The starting design is a 114-residue nanobody against the immunity protein Imm1 from Actinokineospora. The complexes of target and binder are all modeled, so every binding outcome here is a prediction and none is a measurement.

Target: MTLLAHYSPDDADGVVLATERDVDAFIERLHRDSLRYRARLLAQLYVEDDDSDTAPEIGLGIDHHQALLSYSGHGFDGIWVSTDGNGRPADEHELTFDFMGNLTEFPAHALLPLDRIRIALYDLLATNGQRPTTLDWAPLA

Starting design: QVQLVESGGGLVQAGGSLRLSCAASGSSRRIIRMGWYRQAPGKQRELVAAILGRGFINYADSVKGRFTLSRDNAKNTVYLQMNSLKPEDTAVYYCNVLVGSEYWGQGTQVTVSS

Modelled complex:
């Protein structure tokens, strides 16, 4: 199955992610553009051909060599984000990620090493949009 | 082609409330972002509130706590509840929908009298 990724108006129809190589190329592109524009970027990923009311919506945020995932749909209430564990630092609040001018805030503790997020995206692709079990998740709100 | 139907604008006294509605139809593709922008005479169009996907809502600082954006996913409709309106909220409010391309409504006038 395939994912459809959006983050730039240059790809109005989205970028098709069918293989792990496609995931790797997309991450590299997102990372390079994030550095070029000096901005934390957010991409929105969907399962191609799933337009149901419960279809998952996945956010991929990137900040240097760290990344986060958000997940909603597929039987989960609300929005969930990746986490490094059960607690959050009291003095670390939210970081802003940019999706085509839409500024979205995520807790900084949602950021994980990029390689962990890469593996989670492989799992997401292989399971056709099931929430990856290779990460811990916390409710966003 | 996406069709946008806006409603709910008008004239209201300061401190009053209005509710804007925007229904999107005609797209077989997934709607990625829905929201409202506004433009006062002689100024650039600015974000008021937008919802990304099903849950990420971004508000302009000037409207936080006074405006509430909500979405009816079944109807592809967003609502902007505007409370505690101020004269500086006077503008044409435009519905904006992102599907791959952006689509804009015709705009609805909101006028807040002092």
């Amino acid at each position: 199955m395939t994912l459809l990724a959006h983050y730039s108006p240059d790809d109005a129809d989205g970028v098709v992610l069918a293989t792990e190589r496609d995931v790797d190329a997309f991450i590299e592109r997102l990372h390079r553009d994030s550095l070029r524009y000096r901005a934390r970027l957010l991409a929105q990923l969907y399962v191609e051909d799933d337009d149901s009311d419960t279809a998952p919506e996945i956010g991929l945020g990137i900040d240097h060599h760290q990344a986060l995932l958000s997940y909603s749909g597929h039987g989960f209430d609300g929005i969930w984000v990746s986490t490094d564990g059960n607690g959050r630092p009291a003095d670390e609040h939210e970081l802003t990620f940019d999706f085509m001018g839409n500024l979205t805030e995520f807790p900084a503790h949602a950021l994980l090493p990029l390689d962990r997020i890469r593996i989670a995206l492989y799992d997401l692709l292989a399971t056709n949009g099931q929430r990856p079990t290779t990460l811990d998740w916390a409710p966003l709100a | 082609q996406v069709q946008l139907v806006e409603s709910g604008g008008g004239l209201v006294q300061a401190g009053g409330s209005l509710r804007l509605s925007c229904a999107a139809s005609g797209s077989s593709r997934r709607i990625i972002r829905m929201g409202w922008y506004r433009q006062a005479p002689g100024k650039q169009r600015e974000l008021v509130a937008a919802i990304l996907g099903r849950g990420f809502i971004n508000y302009a600082d000037s409207v936080k706590g006074r405006f509430t954006l909500s979405r009816d996913n079944a109807k592809n409709t967003v609502y902007l509840q505007m409370n505690s309106l101020k004269p500086e909220d006077t503008a044409v409010y435009y519905c904006n929908v992102l599907v791959g391309s952006e689509y804009w409504g015709q705009g609805t006038q909101v006028t807040v009298s002092s």

Residues are numbered sequentially along each chain, not by an antibody scheme. The nanobody sits across several target strands and their neighboring loops. From CDR1, Arg29 pairs with target Asp13, Arg30 and Ile32 lie against target Tyr46, and Arg33 reaches target Met100 and Asn102. From CDR2, Arg54 engages target Glu57, while Phe56 rests on target Ile79, Thr104, Phe106 and Leu140. Binder Ile32, Leu52 and CDR3's Leu98 converge on target Phe99.

Each candidate is made from the best design so far, the incumbent, and compared with it. All swaps are in the binder.

## Candidate 1: Ile32Val

Ile32, in CDR1, packs against target His6, Tyr46 and Phe99. With valine there, the nanobody is less likely to bind, by the model, and the starting design stays. No reliable pose emerges. Valine is only a carbon smaller, which suggests that this aromatic patch needs isoleucine's full reach.

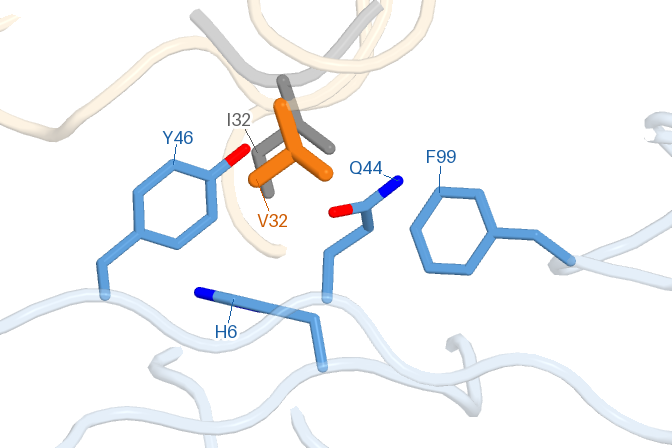
Ile32Val beside target His6, Tyr46 and Phe99, with the old side chain gray, the new one orange and target residues blue. The close-ups each come from a single predicted structure, whose polar contacts are dashed; some don't hold up in repeat predictions, and the text doesn't count them.

## Candidate 2: Arg54Pro

Arg54, in CDR2, hydrogen-bonds to the backbone of target Asp53 and Ala55. It also meets target Glu57 through packing, a salt bridge and a hydrogen bond from its own backbone. The model rates the proline version less likely to bind, and it is dropped. Its placement is uncertain, but proline has neither a long polar side chain nor a backbone NH, so it probably cannot sustain this network.

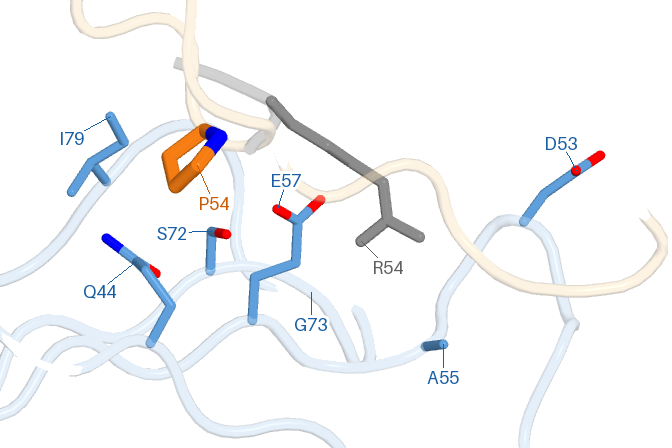
Arg54Pro near target Asp53, Ala55 and Glu57.

## Candidate 3: Arg29Phe and Ser101Pro

Arg29, in CDR1, forms a salt bridge with target Asp13, while Ser101, in CDR3, has no steady contact. This candidate is more likely to bind, by the model, and both swaps enter the incumbent.

Phe29 makes no lasting contact, and Pro101 only grazes target Ala12 and Asp13. Binder Leu98 gains packing on target Met100, while binder Arg54 loses its salt bridge. These contacts do not readily explain the gain. Proline may steady CDR3, but neither swap can be credited alone.

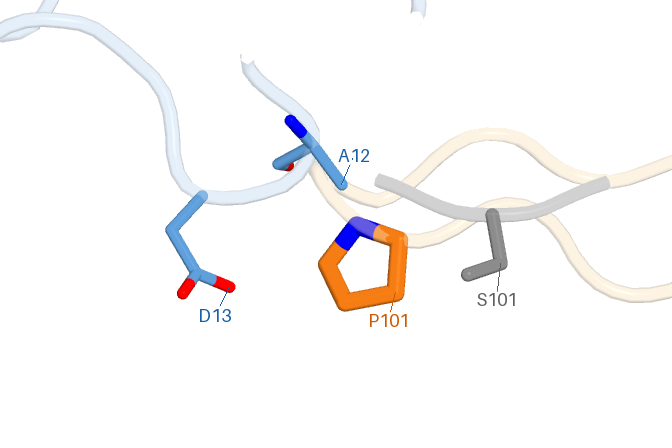
Ser101Pro beside target Ala12 and Asp13.

## Candidate 4: Gly53Asn

Gly53, in CDR2, lightly brushes target Gln44 and Glu57. Asparagine makes binding less likely in the model and is not kept. It adds only faint contact with target Ser70 and Ser72, while binder Arg33 stops packing on target Asn102 and binder Leu52 leaves target Gln44. A side chain here may push the surrounding residues out of position.

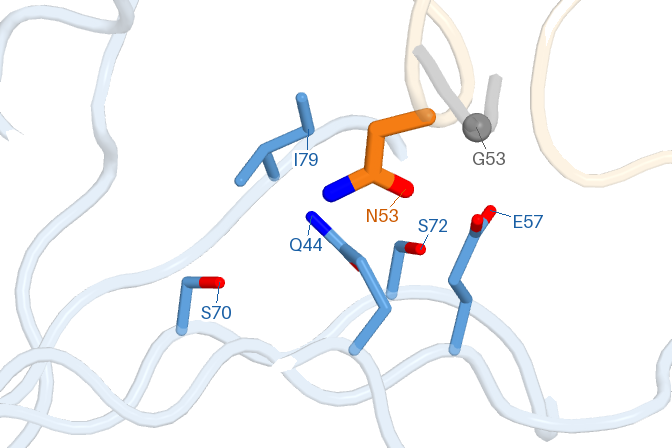
Gly53Asn among target Gln44, Glu57, Ser70 and Ser72.

## Candidate 5: Arg30Thr and Asn58Arg

Arg30, in CDR1, packs on target Tyr46 and hydrogen-bonds to the backbone of target Val47 and Asp50. Asn58, in CDR2, bonds to the backbone of target Leu103. By the model, the pair is far less likely to bind, so the incumbent holds. The candidate finds no dependable pose. Threonine may be too short or arginine too bulky, and the effects cannot be separated.

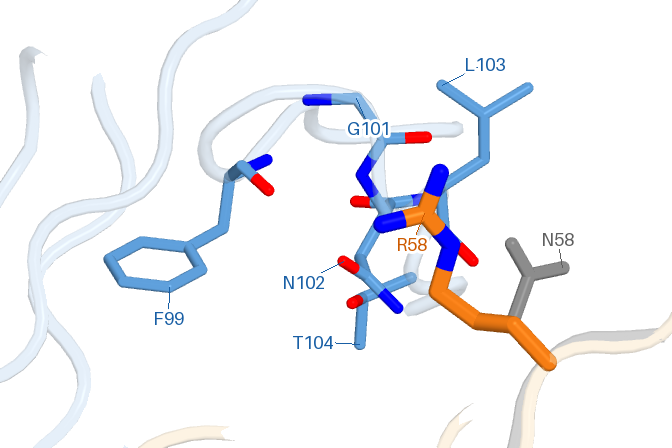
Asn58Arg laid onto the earlier design's pose, near target Asn102, Leu103 and Thr104.

## Candidate 6: Leu98Phe and Gly100Glu

Both positions lie in CDR3, where Leu98 packs on target Phe99 and Met100, and Gly100 skims target His6 and Ala12. Modeled binding becomes much less likely, and both swaps are discarded. Binder Phe98 keeps target Met100 but loses target Phe99, while binder Glu100 presses on target His6. The lost hydrophobic contact could be responsible, as could crowding or an acid placed near the target's aspartates.

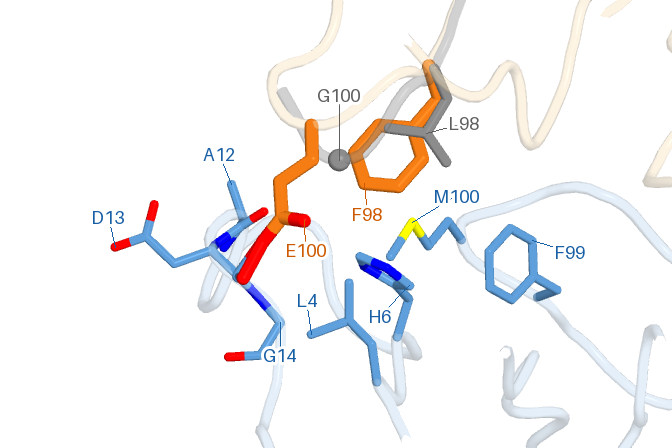
Leu98Phe and Gly100Glu near target His6, Ala12, Asp13, Phe99 and Met100.

## Candidate 7: Arg30His and Ala50Thr

Arg30 holds target Tyr46 and the backbone of target Val47 and Asp50, while Ala50, in CDR2, just reaches target Asn102. The model finds this candidate about as likely to bind as the incumbent, which remains in place.

His30 preserves arginine's contacts and adds packing on target Glu48. Thr50 hydrogen-bonds to target Asn102, but binder Leu98 loses target Met100. Position 30 seems able to work without arginine if its packing and hydrogen bonds survive, though the two swaps could be offsetting each other.

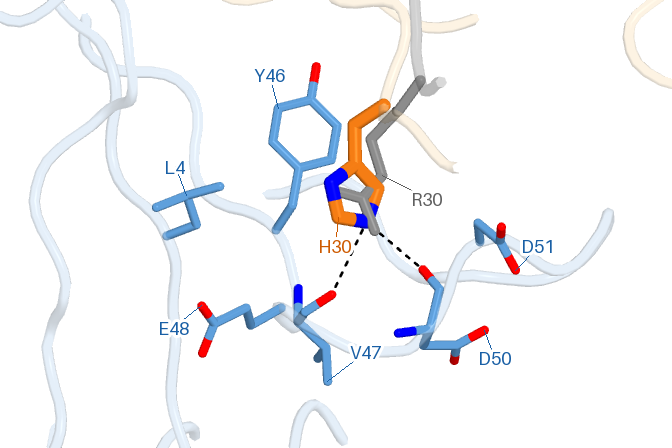
Arg30His beside target Tyr46, Val47, Glu48 and Asp50.

## Candidate 8: Leu52Met

Leu52, in CDR2, packs on target Gln44 and Phe99. Methionine leaves the design less likely to bind, by the model, so leucine stays. Met52 retains target Phe99 but loses target Gln44. Its flexible, unbranched chain probably fits the space less snugly.

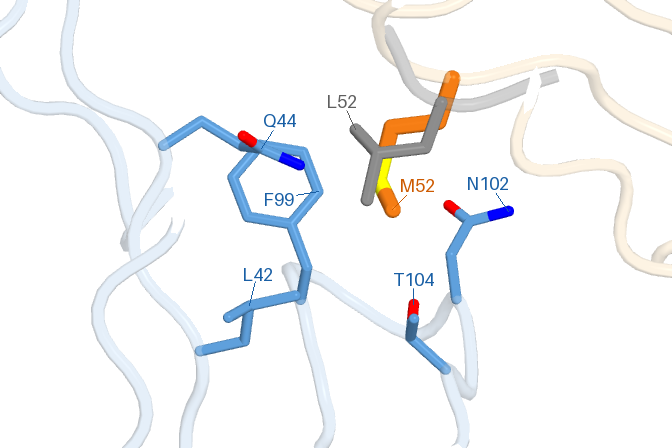
Leu52Met near target Gln44 and Phe99.

## Candidate 9: Leu52Thr

Threonine now replaces the same leucine against target Gln44 and Phe99. The predicted chance of binding falls sharply, and the swap is rejected. No convincing pose forms. Shorter and more polar, threonine plausibly leaves this hydrophobic contact unfilled.

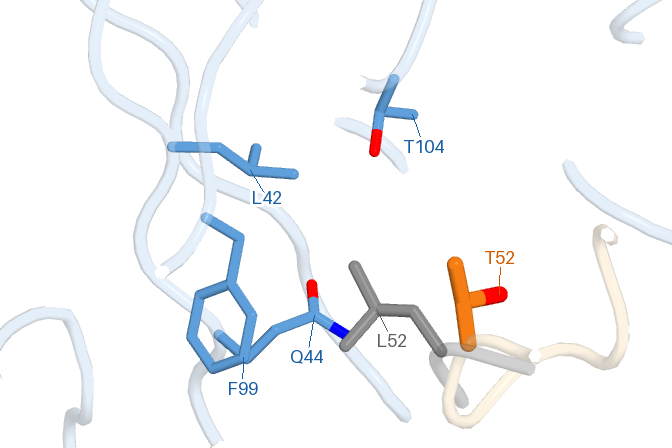
Leu52Thr laid onto the earlier design's pose, near target Gln44 and Phe99.

## Candidate 10: Arg54Val

In the incumbent, Arg54 still bonds to the backbone of target Asp53 and Ala55, packs on target Glu57 and bonds to it through its own backbone. The valine candidate is far less likely to bind, by the model, and is set aside. It has no trustworthy pose. Valine keeps the backbone NH that proline lacks, so their common shortcoming is probably the loss of arginine's reach and side-chain hydrogen bonds.

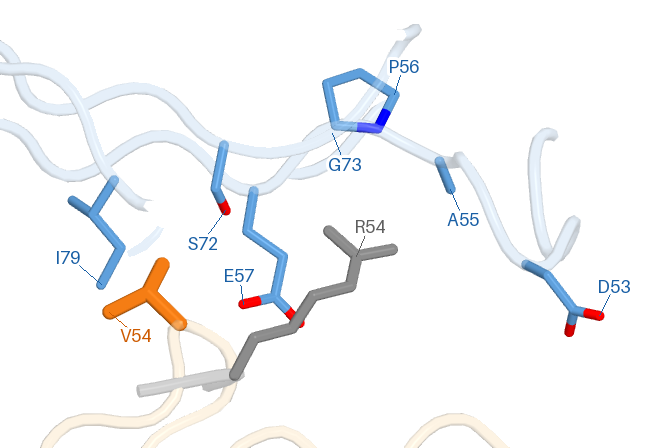
Arg54Val laid onto the earlier design's pose, near target Asp53, Ala55 and Glu57.

## Candidate 11: Gly55Thr and Gly100Leu

Gly55, in CDR2, grazes target Ile79, and Gly100, in CDR3, grazes target His6 and Ala12. Together the swaps make binding far less likely in the model, and neither is retained.

Thr55 packs on target Ile79, Leu100 packs on target His6 and Ala12, and binder Arg54 regains its salt bridge. However, binder Leu98 loses target Phe99, as position 98 did alongside Gly100Glu. Bulk at binder position 100 may dislodge CDR3, although neither candidate tests that alone.

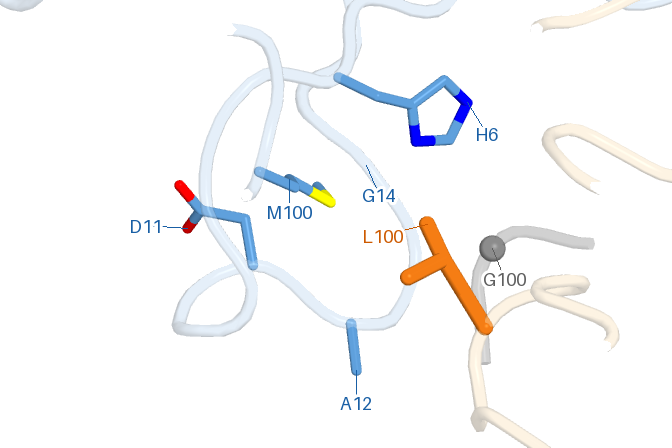
Gly100Leu beside target His6 and Ala12.

## Candidate 12: Leu52Gln

Glutamine puts an amide where Leu52 meets target Gln44 and Phe99. The model judges the result less likely to bind, and the incumbent stands. Gln52 keeps both contacts and adds a hydrogen bond to target Asn102, so the contacts alone do not explain the decline. Burying a polar group may cost more than the bond returns.

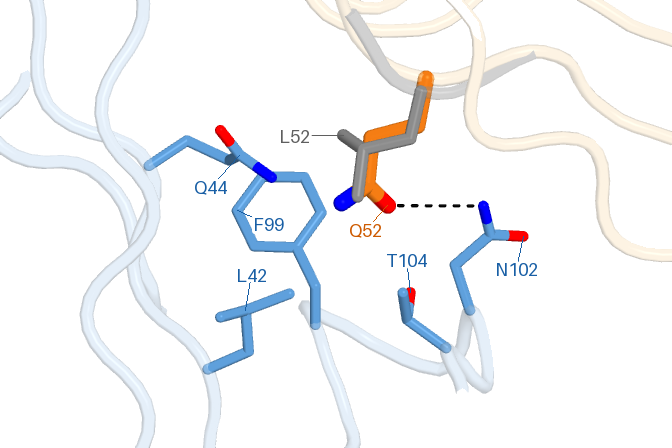
Leu52Gln among target Gln44, Phe99 and Asn102.

## Candidate 13: Leu98Ile and Pro101Lys

In CDR3, Leu98 rests on target Phe99 and Met100, and Pro101 brushes target Ala12 and Asp13. This combination is less likely to bind, by the model, and goes no further. Ile98 keeps only target Met100, Lys101 merely skims target Ala12, and binder Arg33 loses its bond to the target Met100 backbone. Losing target Phe99 again accompanies a decline, though removing proline may also loosen the loop.

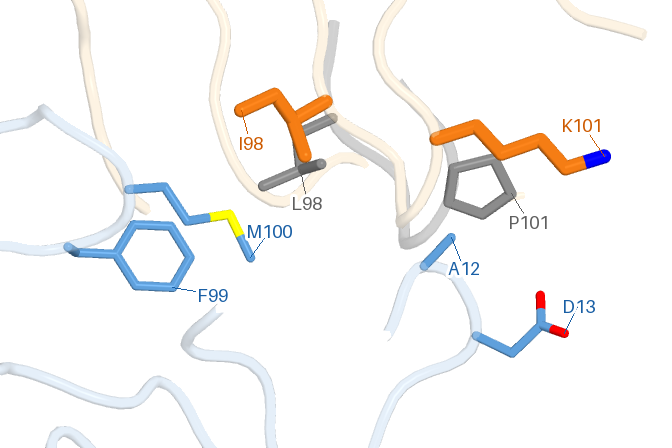
Leu98Ile and Pro101Lys near target Ala12, Asp13, Phe99 and Met100.

## Candidate 14: Leu52Gly

This swap removes the side chain that packs on target Gln44 and Phe99. Binding is predicted to be much less likely, and leucine is kept. The model cannot place the nanobody with confidence. Across the replacements here, the short residues fare worst and the longer ones still trail leucine, suggesting that size matters most, followed by shape and hydrophobicity.

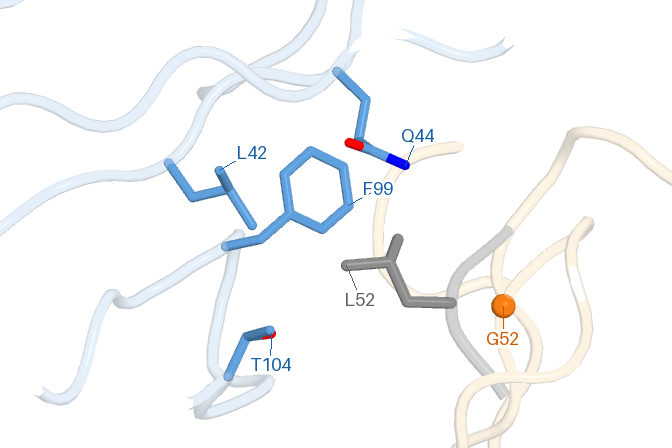
Leu52Gly laid onto the earlier design's pose, near target Gln44 and Phe99.

## Candidate 15: Gly55Tyr

Gly55, in CDR2, has only a glancing contact with target Ile79. With tyrosine, the nanobody is more likely to bind, by the model, and becomes the incumbent. Tyr55 packs on target Ser72, Gly78 and Ile79. Its broad ring probably covers surface that glycine leaves open. Threonine reached only target Ile79, but its pairing with Gly100Leu prevents a direct comparison.

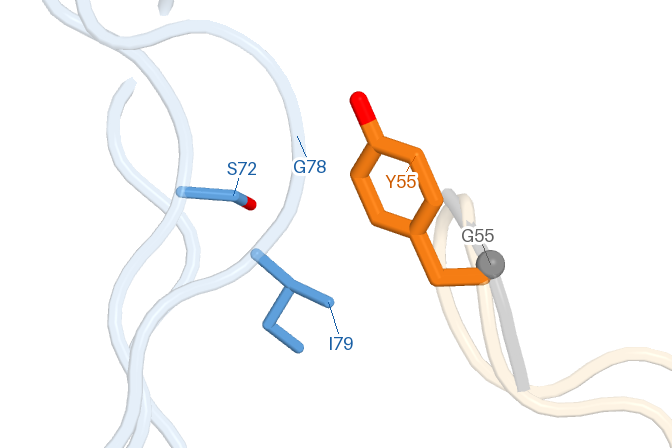
Gly55Tyr against target Ser72, Gly78 and Ile79.

## What the target wants

The best design overall carries Arg29Phe, Gly55Tyr and Ser101Pro. By the model it is far more likely to bind than the starting design, and its interface is predicted with moderate confidence.

Final design: QVQLVESGGGLVQAGGSLRLSCAASGSSFRIIRMGWYRQAPGKQRELVAAILGRYFINYADSVKGRFTLSRDNAKNTVYLQMNSLKPEDTAVYYCNVLVGPEYWGQGTQVTVSS

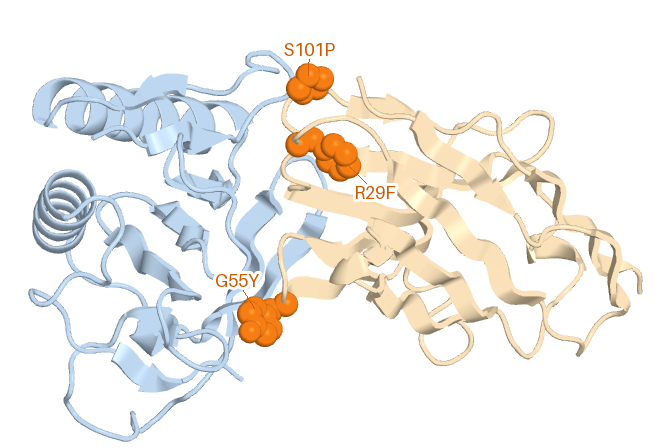
The final complex, with the target pale blue, the binder pale orange and side chains that differ from the start as orange spheres.

The predictions favor closely fitted hydrophobic side chains around target Phe99: isoleucine at binder position 32 and leucine at 52 and, less directly tested, 98. Beside target Ile79 they favor tyrosine at binder 55, next to Phe56, which packs extensively but was never varied.

The modeled polar anchors are long hydrogen-bond donors. In the final design, binder Arg54 bonds to target Ala55, Glu57 and Ser72, and the unvaried binder Arg33 bonds to target Met100 and Asn102. Binder position 30 appears to need a residue that both packs on target Tyr46 and reaches the nearby backbone, as arginine and histidine do. Phe29 and Pro101 are supported only as a pair.

The predictions argue against shortening binder positions 32, 52 or 54, putting a polar group at 52, or replacing Gly53 with asparagine. More tentatively, they discourage bulk at binder 100. An added hydrogen bond or salt bridge does not by itself raise the predicted chance of binding, and every posed candidate in which binder position 98 leaves target Phe99 fares worse.